The binder covers a largely hydrophobic surface of YobM, an uncharacterized Bacillus subtilis protein, where helices, strands and loops meet and charged side chains lie among the nonpolar ones.

Target sequence: MTNFVHKTVNGLKSLLDEKGAIKLFCSEGDIMEFLVTFSQDKATLNDIQSFEAKHQLTLPQDYQKFMTLHNGAKIFEILSDGENIGGGLQLFSLEEIEEELKYEDLFEDINGIPIGYLLEECHLMIDKDKVNQGDPNYLYIFESGLEYNPLNLNFEKFLDRYILANGEPFWDWRYYTAENYYRTR

Starting design, a 68-residue minibinder: ESEYEEIFINVYNRLMSYIAQRPGDPNEEKLEKVFEKAFEEYKKAKTYKEVKETSRELLSEVFEVLDE

This is the structural model for those sequences.
Amino acid sequence: MTNFVHKTVNGLKSLLDEKGAIKLFCSEGDIMEFLVTFSQDKATLNDIQSFEAKHQLTLPQDYQKFMTLHNGAKIFEILSDGENIGGGLQLFSLEEIEEELKYEDLFEDINGIPIGYLLEECHLMIDKDKVNQGDPNYLYIFESGLEYNPLNLNFEKFLDRYILANGEPFWDWRYYTAENYYRTR
Amino acid sequence: ESEYEEIFINVYNRLMSYIAQRPGDPNEEKLEKVFEKAFEEYKKAKTYKEVKETSRELLSEVFEVLDE
């Protein structure tokens, strides 16, 4: 009850047409169409607790709230002439997280939990150490080539901002915006 | 143009709904100045690229105020 993930999810759903699509302004002035799919499957509290016990980890409460609404989602996949050509943010089901952990020794080495995948070969990650310390700023982006990019956000804020930014990598905007601010002042 | 203003109003309404439905005590005076600045920049926009850049700047500045 202490997070707003439900409001974020319902807000996005209210913008979708009957096929689960939304039209958004993109670069070059084009209007593009995107698909948003929320899994009809829901993780129970038992599912989450079993997952935590099996992998000896703790999932943050705001992220758990999302999983109890939808065990997975694909947000802003591109529709081109009615064809889904991928892209956007994939939020993993518990089963998909388990597959990522099984096949990627690297995530164990960096003590992270992969919870999503972005088009540009980036993983949305939970920092297990920060969760265990009670730090709400537990998300980071892990890019190919060993780059760790802390977001200084929890899941509820990340999801809200990603949707408000129409799927753009808004975390890069802080650097760009700060640079422009200093250059124009 | 009305098309550009319609885009700005849509972004503005989504941001106001976001802020109103989330916990926090944001600096309302800073937010008002950010929105006023963004509206003036929208009125100057001549291209879709300029409208998009103004929208990005608006979102970034709002996120900064919310993070303070």
């Amino acid at each position: 009850m202490t997070n707003f993930v439900h409001k974020t999810v319902n807000g996005l759903k209210s913008l979708l047409d009957e096929k689960g699509a939304i039209k958004l302004f993109c670069s070059e002035g084009d209007i593009m169409e995107f698909l948003v799919t929320f899994s009809q499957d829901k993780a129970t509290l038992n599912d989450i607790q079993s997952f935590e016990a099996k992998h000896q980890l703790t999932l943050p409460q705001d992220y758990q709230k999302f999983m109890t609404l939808h065990n997975g989602a694909k947000i802003f996949e591109i529709l081109s002439d009615g064809e889904n050509i991928g892209g956007g943010l994939q939020l993993f089901s518990l089963e998909e997280i388990e597959e990522e952990l099984k096949y990627e020794d690297l995530f164990e080495d960096i003590n992270g939990i992969p919870i999503g995948y972005l088009l540009e070969e980036c993983h949305l990650m939970i920092d297990k150490d920060k969760v265990n310390q009670g730090d709400p700023n537990y998300l980071y982006i892990f890019e190919s080539g060993l780059e760790y990019n802390p977001l200084n956000l929890n899941f509820e804020k990340f999801l809200d901002r990603y949707i408000l930014a129409n799927g753009e990598p808004f975390w890069d905007w802080r650097y760009y915006t700060a640079e422009n601010y200093y250059r124009t002042r | 143009e009305s098309e550009y203003e319609e885009i700005f109003i849509n972004v503005y309404n989504r941001l106001m709904s976001y802020i109103a439905q989330r916990p926090g005590d944001p600096n309302e005076e800073k937010l008002e100045k950010v929105f006023e600045k963004a509206f003036e920049e929208y009125k100057k926009a001549k291209t879709y690229k300029e409208v998009k850049e103004t929208s990005r700047e608006l979102l970034s500045e709002v996120f900064e105020v919310l993070d303070e």

Every structure and outcome here comes from computation, with no affinity measured. Each mutant is made from, and compared with, the reference, meaning the best design so far.

## Mutant 1

Q: What happens when binder helix 3 takes the mutation Arg56 to Glu?

A: The mutant comes out far behind in the prediction. Arg56 forms a salt bridge with target Glu168 and rests against target Trp173. Glutamate plausibly turns that attraction into repulsion, though the mutant cannot be placed reliably.

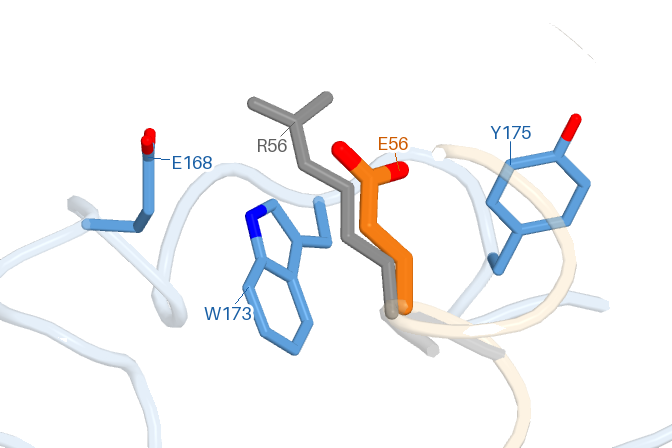
Arg56 to Glu, with the old side chain gray, the new one orange, and target Glu168, Trp173 and Tyr175 blue. Dashes in these pictures mark polar contacts in a single prediction; the text follows the consensus of the predictions, so the two can differ.

## Mutant 2

Q: How does Asn10 to Phe, in helix 1, fare?

A: It falls behind in the prediction. Asn10 has no stable contact to lose and the mutant's placement is uncertain, so the contacts offer no explanation.

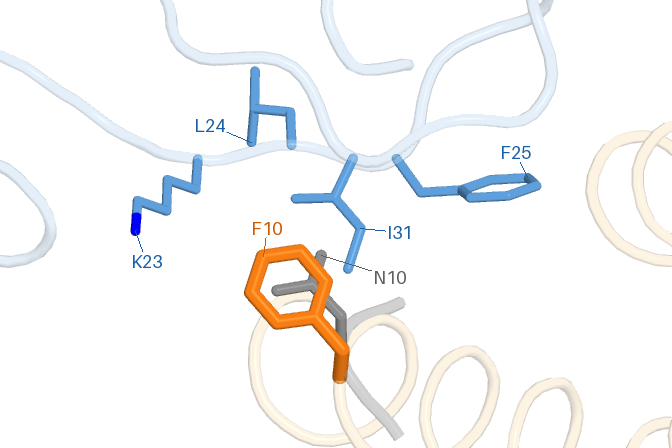
Asn10 to Phe, old binder overlaid on the new pose, with target Lys23, Leu24, Phe25 and Ile31.

## Mutant 3

Q: What about Tyr18 to Met, also in helix 1?

A: The prediction puts it behind. Tyr18 lies against target Asp160 and Leu164. Flexible methionine may replace a rigid ring poorly, but no dependable pose emerges to check this.

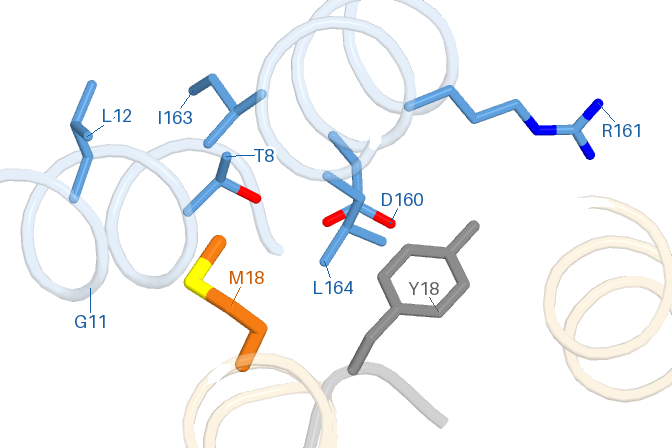
Tyr18 to Met, with target residues including Asp160, Ile163 and Leu164.

## Mutant 4

Q: What does Phe63 to Tyr do in helix 3?

A: It leaves the design far behind in the prediction. Phe63 nestles against target Arg161, Leu164 and Phe170. The mutant's pose is unresolved, but burying an added hydroxyl among these side chains is probably costly.

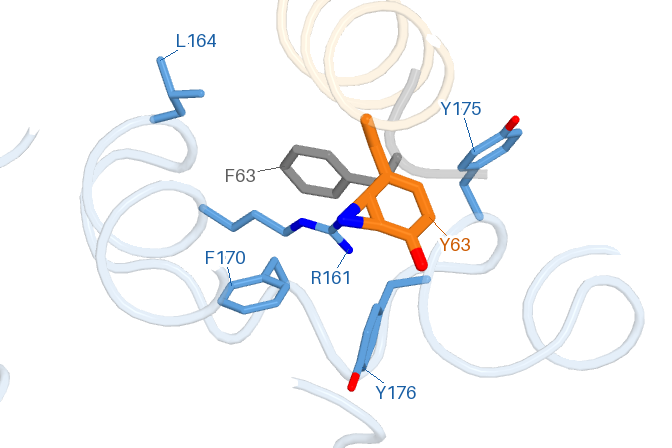
Phe63 to Tyr, with target Arg161, Leu164, Phe170, Tyr175 and Tyr176.

## Mutant 5

Q: What comes of combining Arg14 to Phe in helix 1, Pro26 to Val in a loop, and Arg56 to Gln?

A: The prediction is about level, so the reference stays. Phe14 trades hydrogen bonds to target Asn166 and the Ile163 backbone for packing against target Leu15, Ile22, Leu24 and Ile163. Gln56 keeps target Trp173 but lacks the salt bridge. The binder shifts, gaining contacts on the target's strands while its loop leaves target Phe4, so gains and losses may cancel.

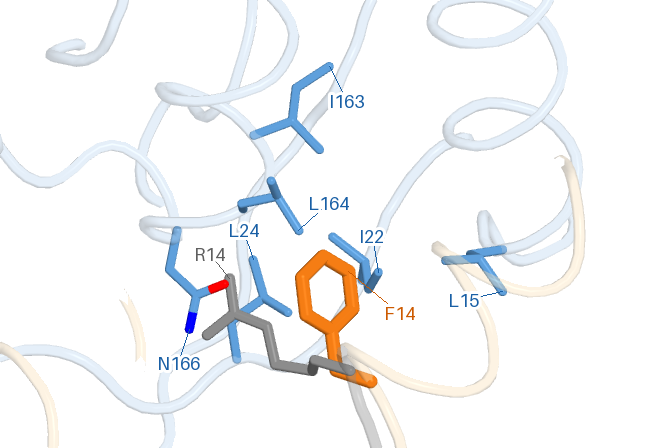
Arg14 to Phe, old binder overlaid on the new pose, with target Leu15, Ile22, Leu24, Ile163 and Asn166.

## Mutant 6

Q: How do Gln21 to Trp in helix 1, Pro23 to Gly in the loop, and Tyr48 to Thr in helix 3 fare?

A: Together they come out behind in the prediction. In the reference, Gln21 meets target Lys7, Pro23 meets target Phe4, and Tyr48 covers target Phe25 and Gly29. With all these changed and no trustworthy new pose, the cause stays open.

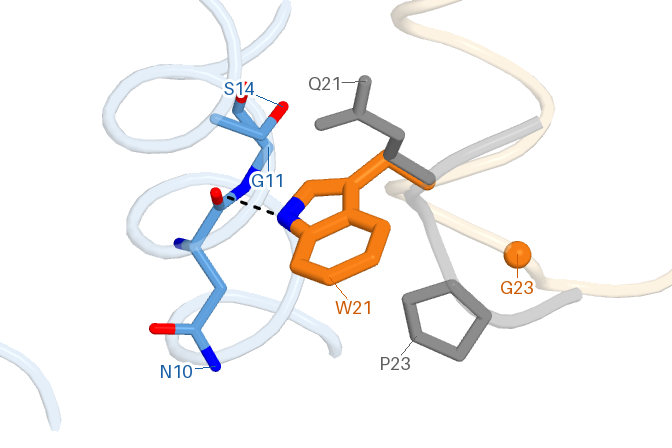
Gln21 to Trp and Pro23 to Gly, old binder overlaid on the new pose, with target Asn10, Gly11 and Ser14.

## Mutant 7

Q: What follows from Arg14 to Val, Arg22 to Ser in the loop, and Phe63 to Ile?

A: This mutant lands far behind in the prediction. Valine cannot make Arg14's side-chain hydrogen bonds, serine shortens a residue touching target Phe4, and isoleucine removes the ring beside target Phe170. Any of these could matter, as the new arrangement is uncertain.

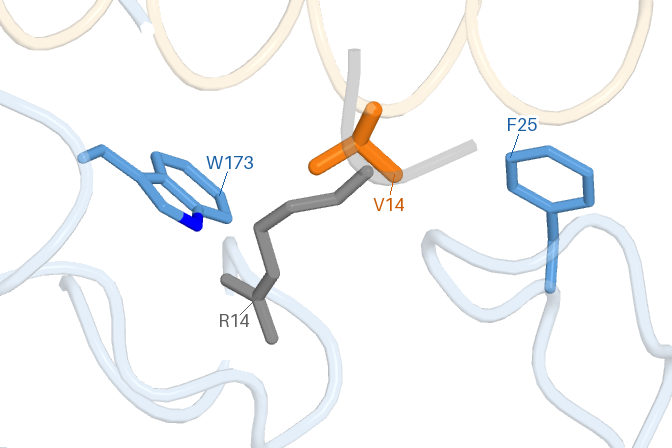
Arg14 to Val, old binder overlaid on the new pose, with target Phe25 and Trp173.

## Mutant 8

Q: What about Asn10 to Phe, Val11 to Leu and Gln21 to Ala in helix 1, with Arg56 to Glu?

A: The combination comes out ahead in the prediction and becomes the reference. Glu56 lies against target Trp173 and hydrogen-bonds to it, despite the like charge of target Glu168 nearby. Phe10 grazes target Lys23, Leu11 makes no lasting contact, and Ala21 only brushes target Lys7, losing a hydrogen bond. These contacts hardly explain the gain. Phe10 and Glu56 each fall behind alone, so their effects appear to depend on context.

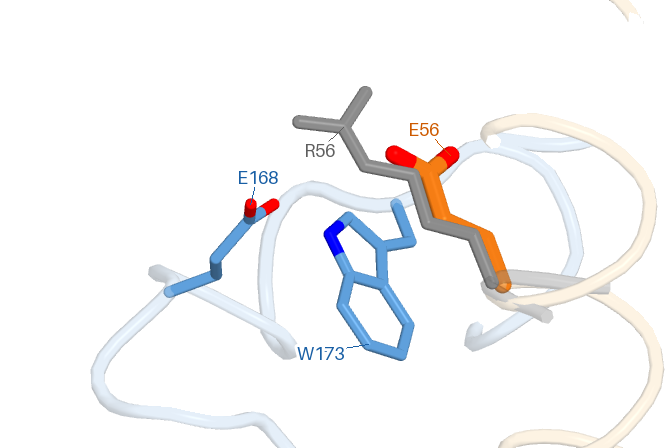
Arg56 to Glu, with target Glu168 and Trp173.

## Mutant 9

Q: What does Gly24 to Leu do in the binder's loop?

A: It moves the design far ahead in the prediction and is carried forward. Where glycine has no steady partner, leucine rests against target Phe4 and Lys7. An aromatic ring and lysine's hydrocarbon stem both suit a nonpolar neighbour, so leucine probably anchors the loop. Elsewhere, binder Phe10, Arg14 and Ala21 gain target Ile31, Leu24 and Gly11, respectively.

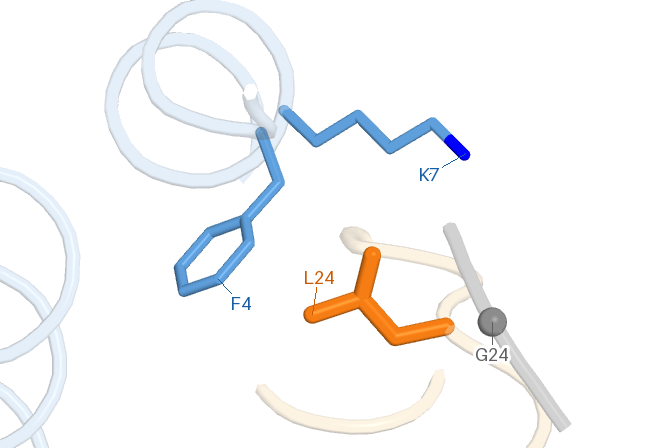
Gly24 to Leu, old binder overlaid on the new pose, with target Phe4 and Lys7.

## Mutant 10

Q: How does Arg14 to Phe fare alongside Tyr48 to Lys and Ser60 to Val in helix 3?

A: The prediction places this mutant ahead, and all three mutations join the reference. Phe14 gives up arginine's hydrogen bonds to settle among target Leu15, Ile22, Leu24, Ile163 and Asn166. Val60 keeps serine's contact with target Tyr175 and adds Tyr176, while Lys48 loses target Gly29 and just skims Glu28. Added nonpolar burial is a likely reason, though no mutation is isolated.

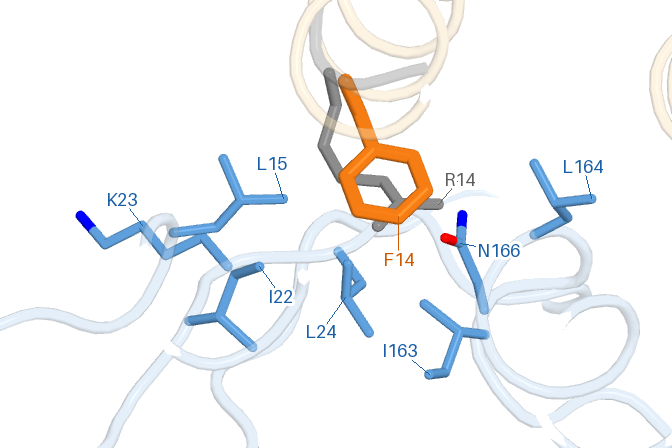
Arg14 to Phe, with target residues including Leu15, Ile22, Leu24, Ile163 and Asn166.

## Mutant 11

Q: What happens with Val60 to Tyr?

A: It comes out behind in the prediction. Tyrosine keeps target Tyr175 and Tyr176 and adds hydrogen bonds to target Glu179, Arg183 and Arg185, while binder Phe63 exchanges target Tyr176 for Trp173. The extra contacts do not explain the setback. Perhaps the new bonds merely replace ones to water while the larger ring disturbs nearby packing.

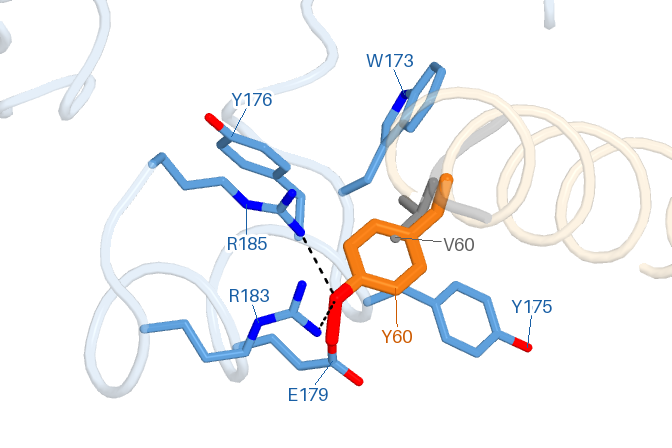
Val60 to Tyr, with target Trp173, Tyr175, Tyr176, Glu179, Arg183 and Arg185.

## Mutant 12

Q: What comes of Phe14 to Ile, Leu24 to Gly and, in helix 3, Glu64 to Lys?

A: The design drops far behind in the prediction. Ile14 only grazes target Lys23 and Leu24, and Gly24 lets go of target Phe4 and Lys7. Neither residue at binder position 64 makes a consistent contact. Lost packing at both 14 and 24 is the likely cause, in unknown shares.

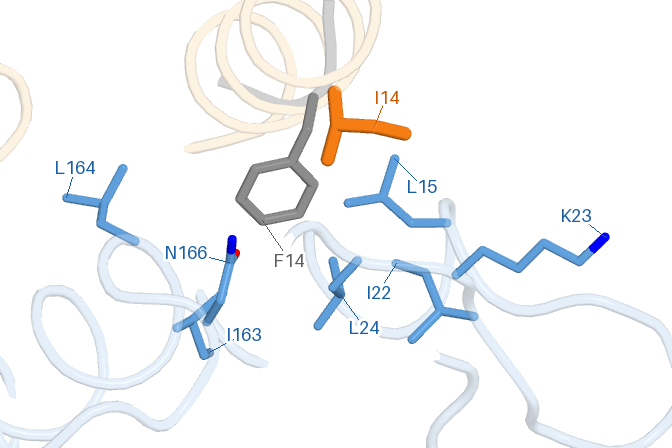
Phe14 to Ile, with target residues including Leu15, Ile22, Lys23, Leu24 and Ile163.

## Mutant 13

Q: How about Phe10 to Met, Tyr18 to Met and Glu56 to Ile?

A: In the prediction, they finish behind. Met10 keeps target Leu24 and Ile31 but loses Lys23 and Phe25. Met18 packs broadly yet lacks tyrosine's hydrogen bond to target Asp160, and Ile56 touches target Trp173 without hydrogen-bonding to it. The lost rings or the lost polar groups could be responsible.

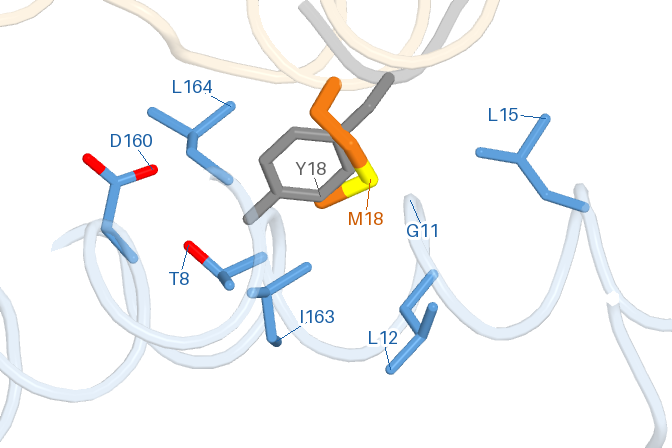
Tyr18 to Met, with target Thr8, Gly11, Leu12, Leu15, Asp160, Ile163 and Leu164.

## Mutant 14

Q: What does Leu59 to Ile do in helix 3?

A: It edges slightly ahead in the prediction and enters the reference. Isoleucine keeps target Trp173 and adds Ala165. Branching closer to the backbone may fit the same nonpolar volume a little more snugly.

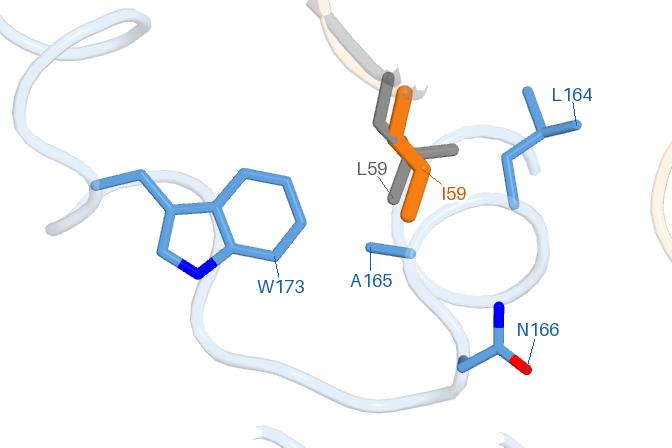
Leu59 to Ile, with target Leu164, Ala165, Asn166 and Trp173.

## Mutant 15

Q: What follows from Pro23 to Gly, Leu24 to Gln and, in helix 3, Ser55 to Ala?

A: They come out about even in the prediction and are not kept. Binder positions 22 to 24 lose target Lys7, but Gln24 still reaches target Phe4. Ala55 sits against target Phe25, and binder Ile19 and Ile59 gain target Leu164, which may compensate.

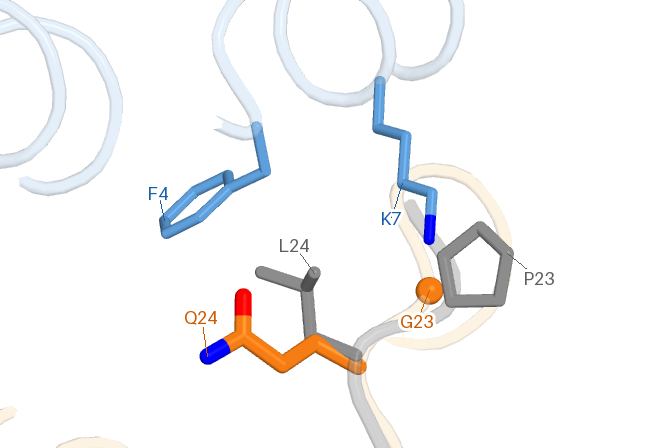
Leu24 to Gln and Pro23 to Gly, with target Phe4 and Lys7.

## Mutant 16

Q: How does Leu11 to Ile fare?

A: The prediction is roughly a tie, and the reference stands. Leucine brushes target Asn166, whereas isoleucine leans on target Phe25. Why this and the contacts gained elsewhere bring no advantage is unclear.

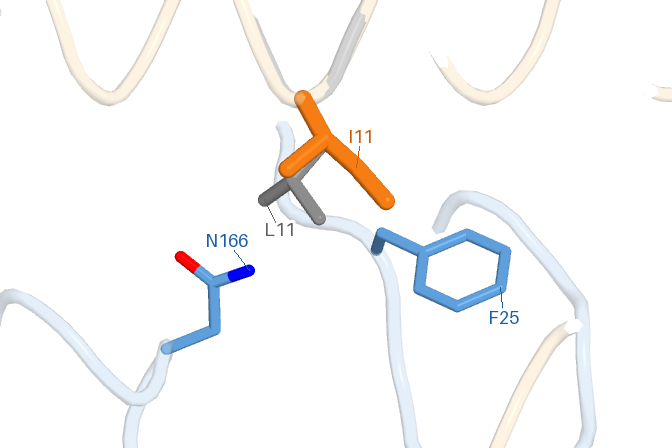
Leu11 to Ile, with target Phe25 and Asn166.

## What the predictions favor

The best design is mutant 14, far ahead of the start in the prediction and with a confidently modelled interface. It carries Asn10 to Phe, Val11 to Leu, Arg14 to Phe, Gln21 to Ala, Gly24 to Leu, Tyr48 to Lys, Arg56 to Glu, Leu59 to Ile and Ser60 to Val.

Final sequence: ESEYEEIFIFLYNFLMSYIAARPLDPNEEKLEKVFEKAFEEYKKAKTKKEVKETSEELIVEVFEVLDE

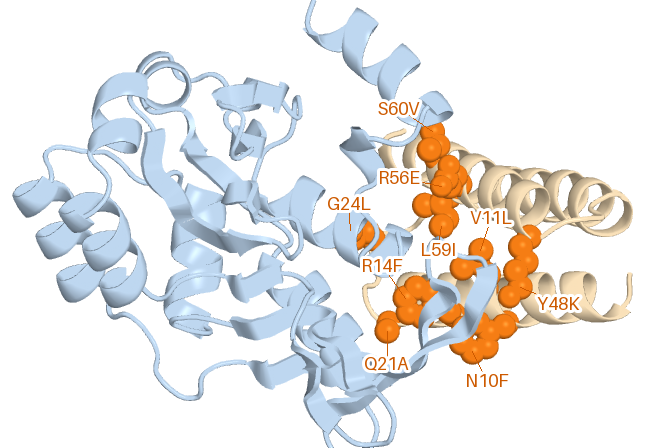
The final complex, target pale blue and binder pale orange, with side chains that differ from the start as orange spheres.

On binder helix 1, the predictions favor aromatic rings: Phe10 on the target's strands, Phe14 among target Leu15, Ile22, Leu24 and Ile163, and Tyr18 packing nearby while hydrogen-bonding to target Asp160. Support for both phenylalanines comes only from combined mutations. In the loop, the clearest single gain is leucine at 24, reaching target Phe4 and Lys7.

On helix 3, they favor compact, branched side chains at 59 and 60 around target Trp173, and phenylalanine at 63 against target Leu164 and Phe170. Binder Asp67, never varied, pairs with target Arg161. Binder Glu56 hydrogen-bonds to target Trp173, but comes out ahead only alongside other mutations.

The predictions argue against glycine at binder position 24, methionine at 18, tyrosine at 60 or 63, and introducing Phe10 or Glu56 alone into the starting design. Less certainly, since other mutations accompany them, they also disfavor valine or isoleucine at 14 and isoleucine at 63.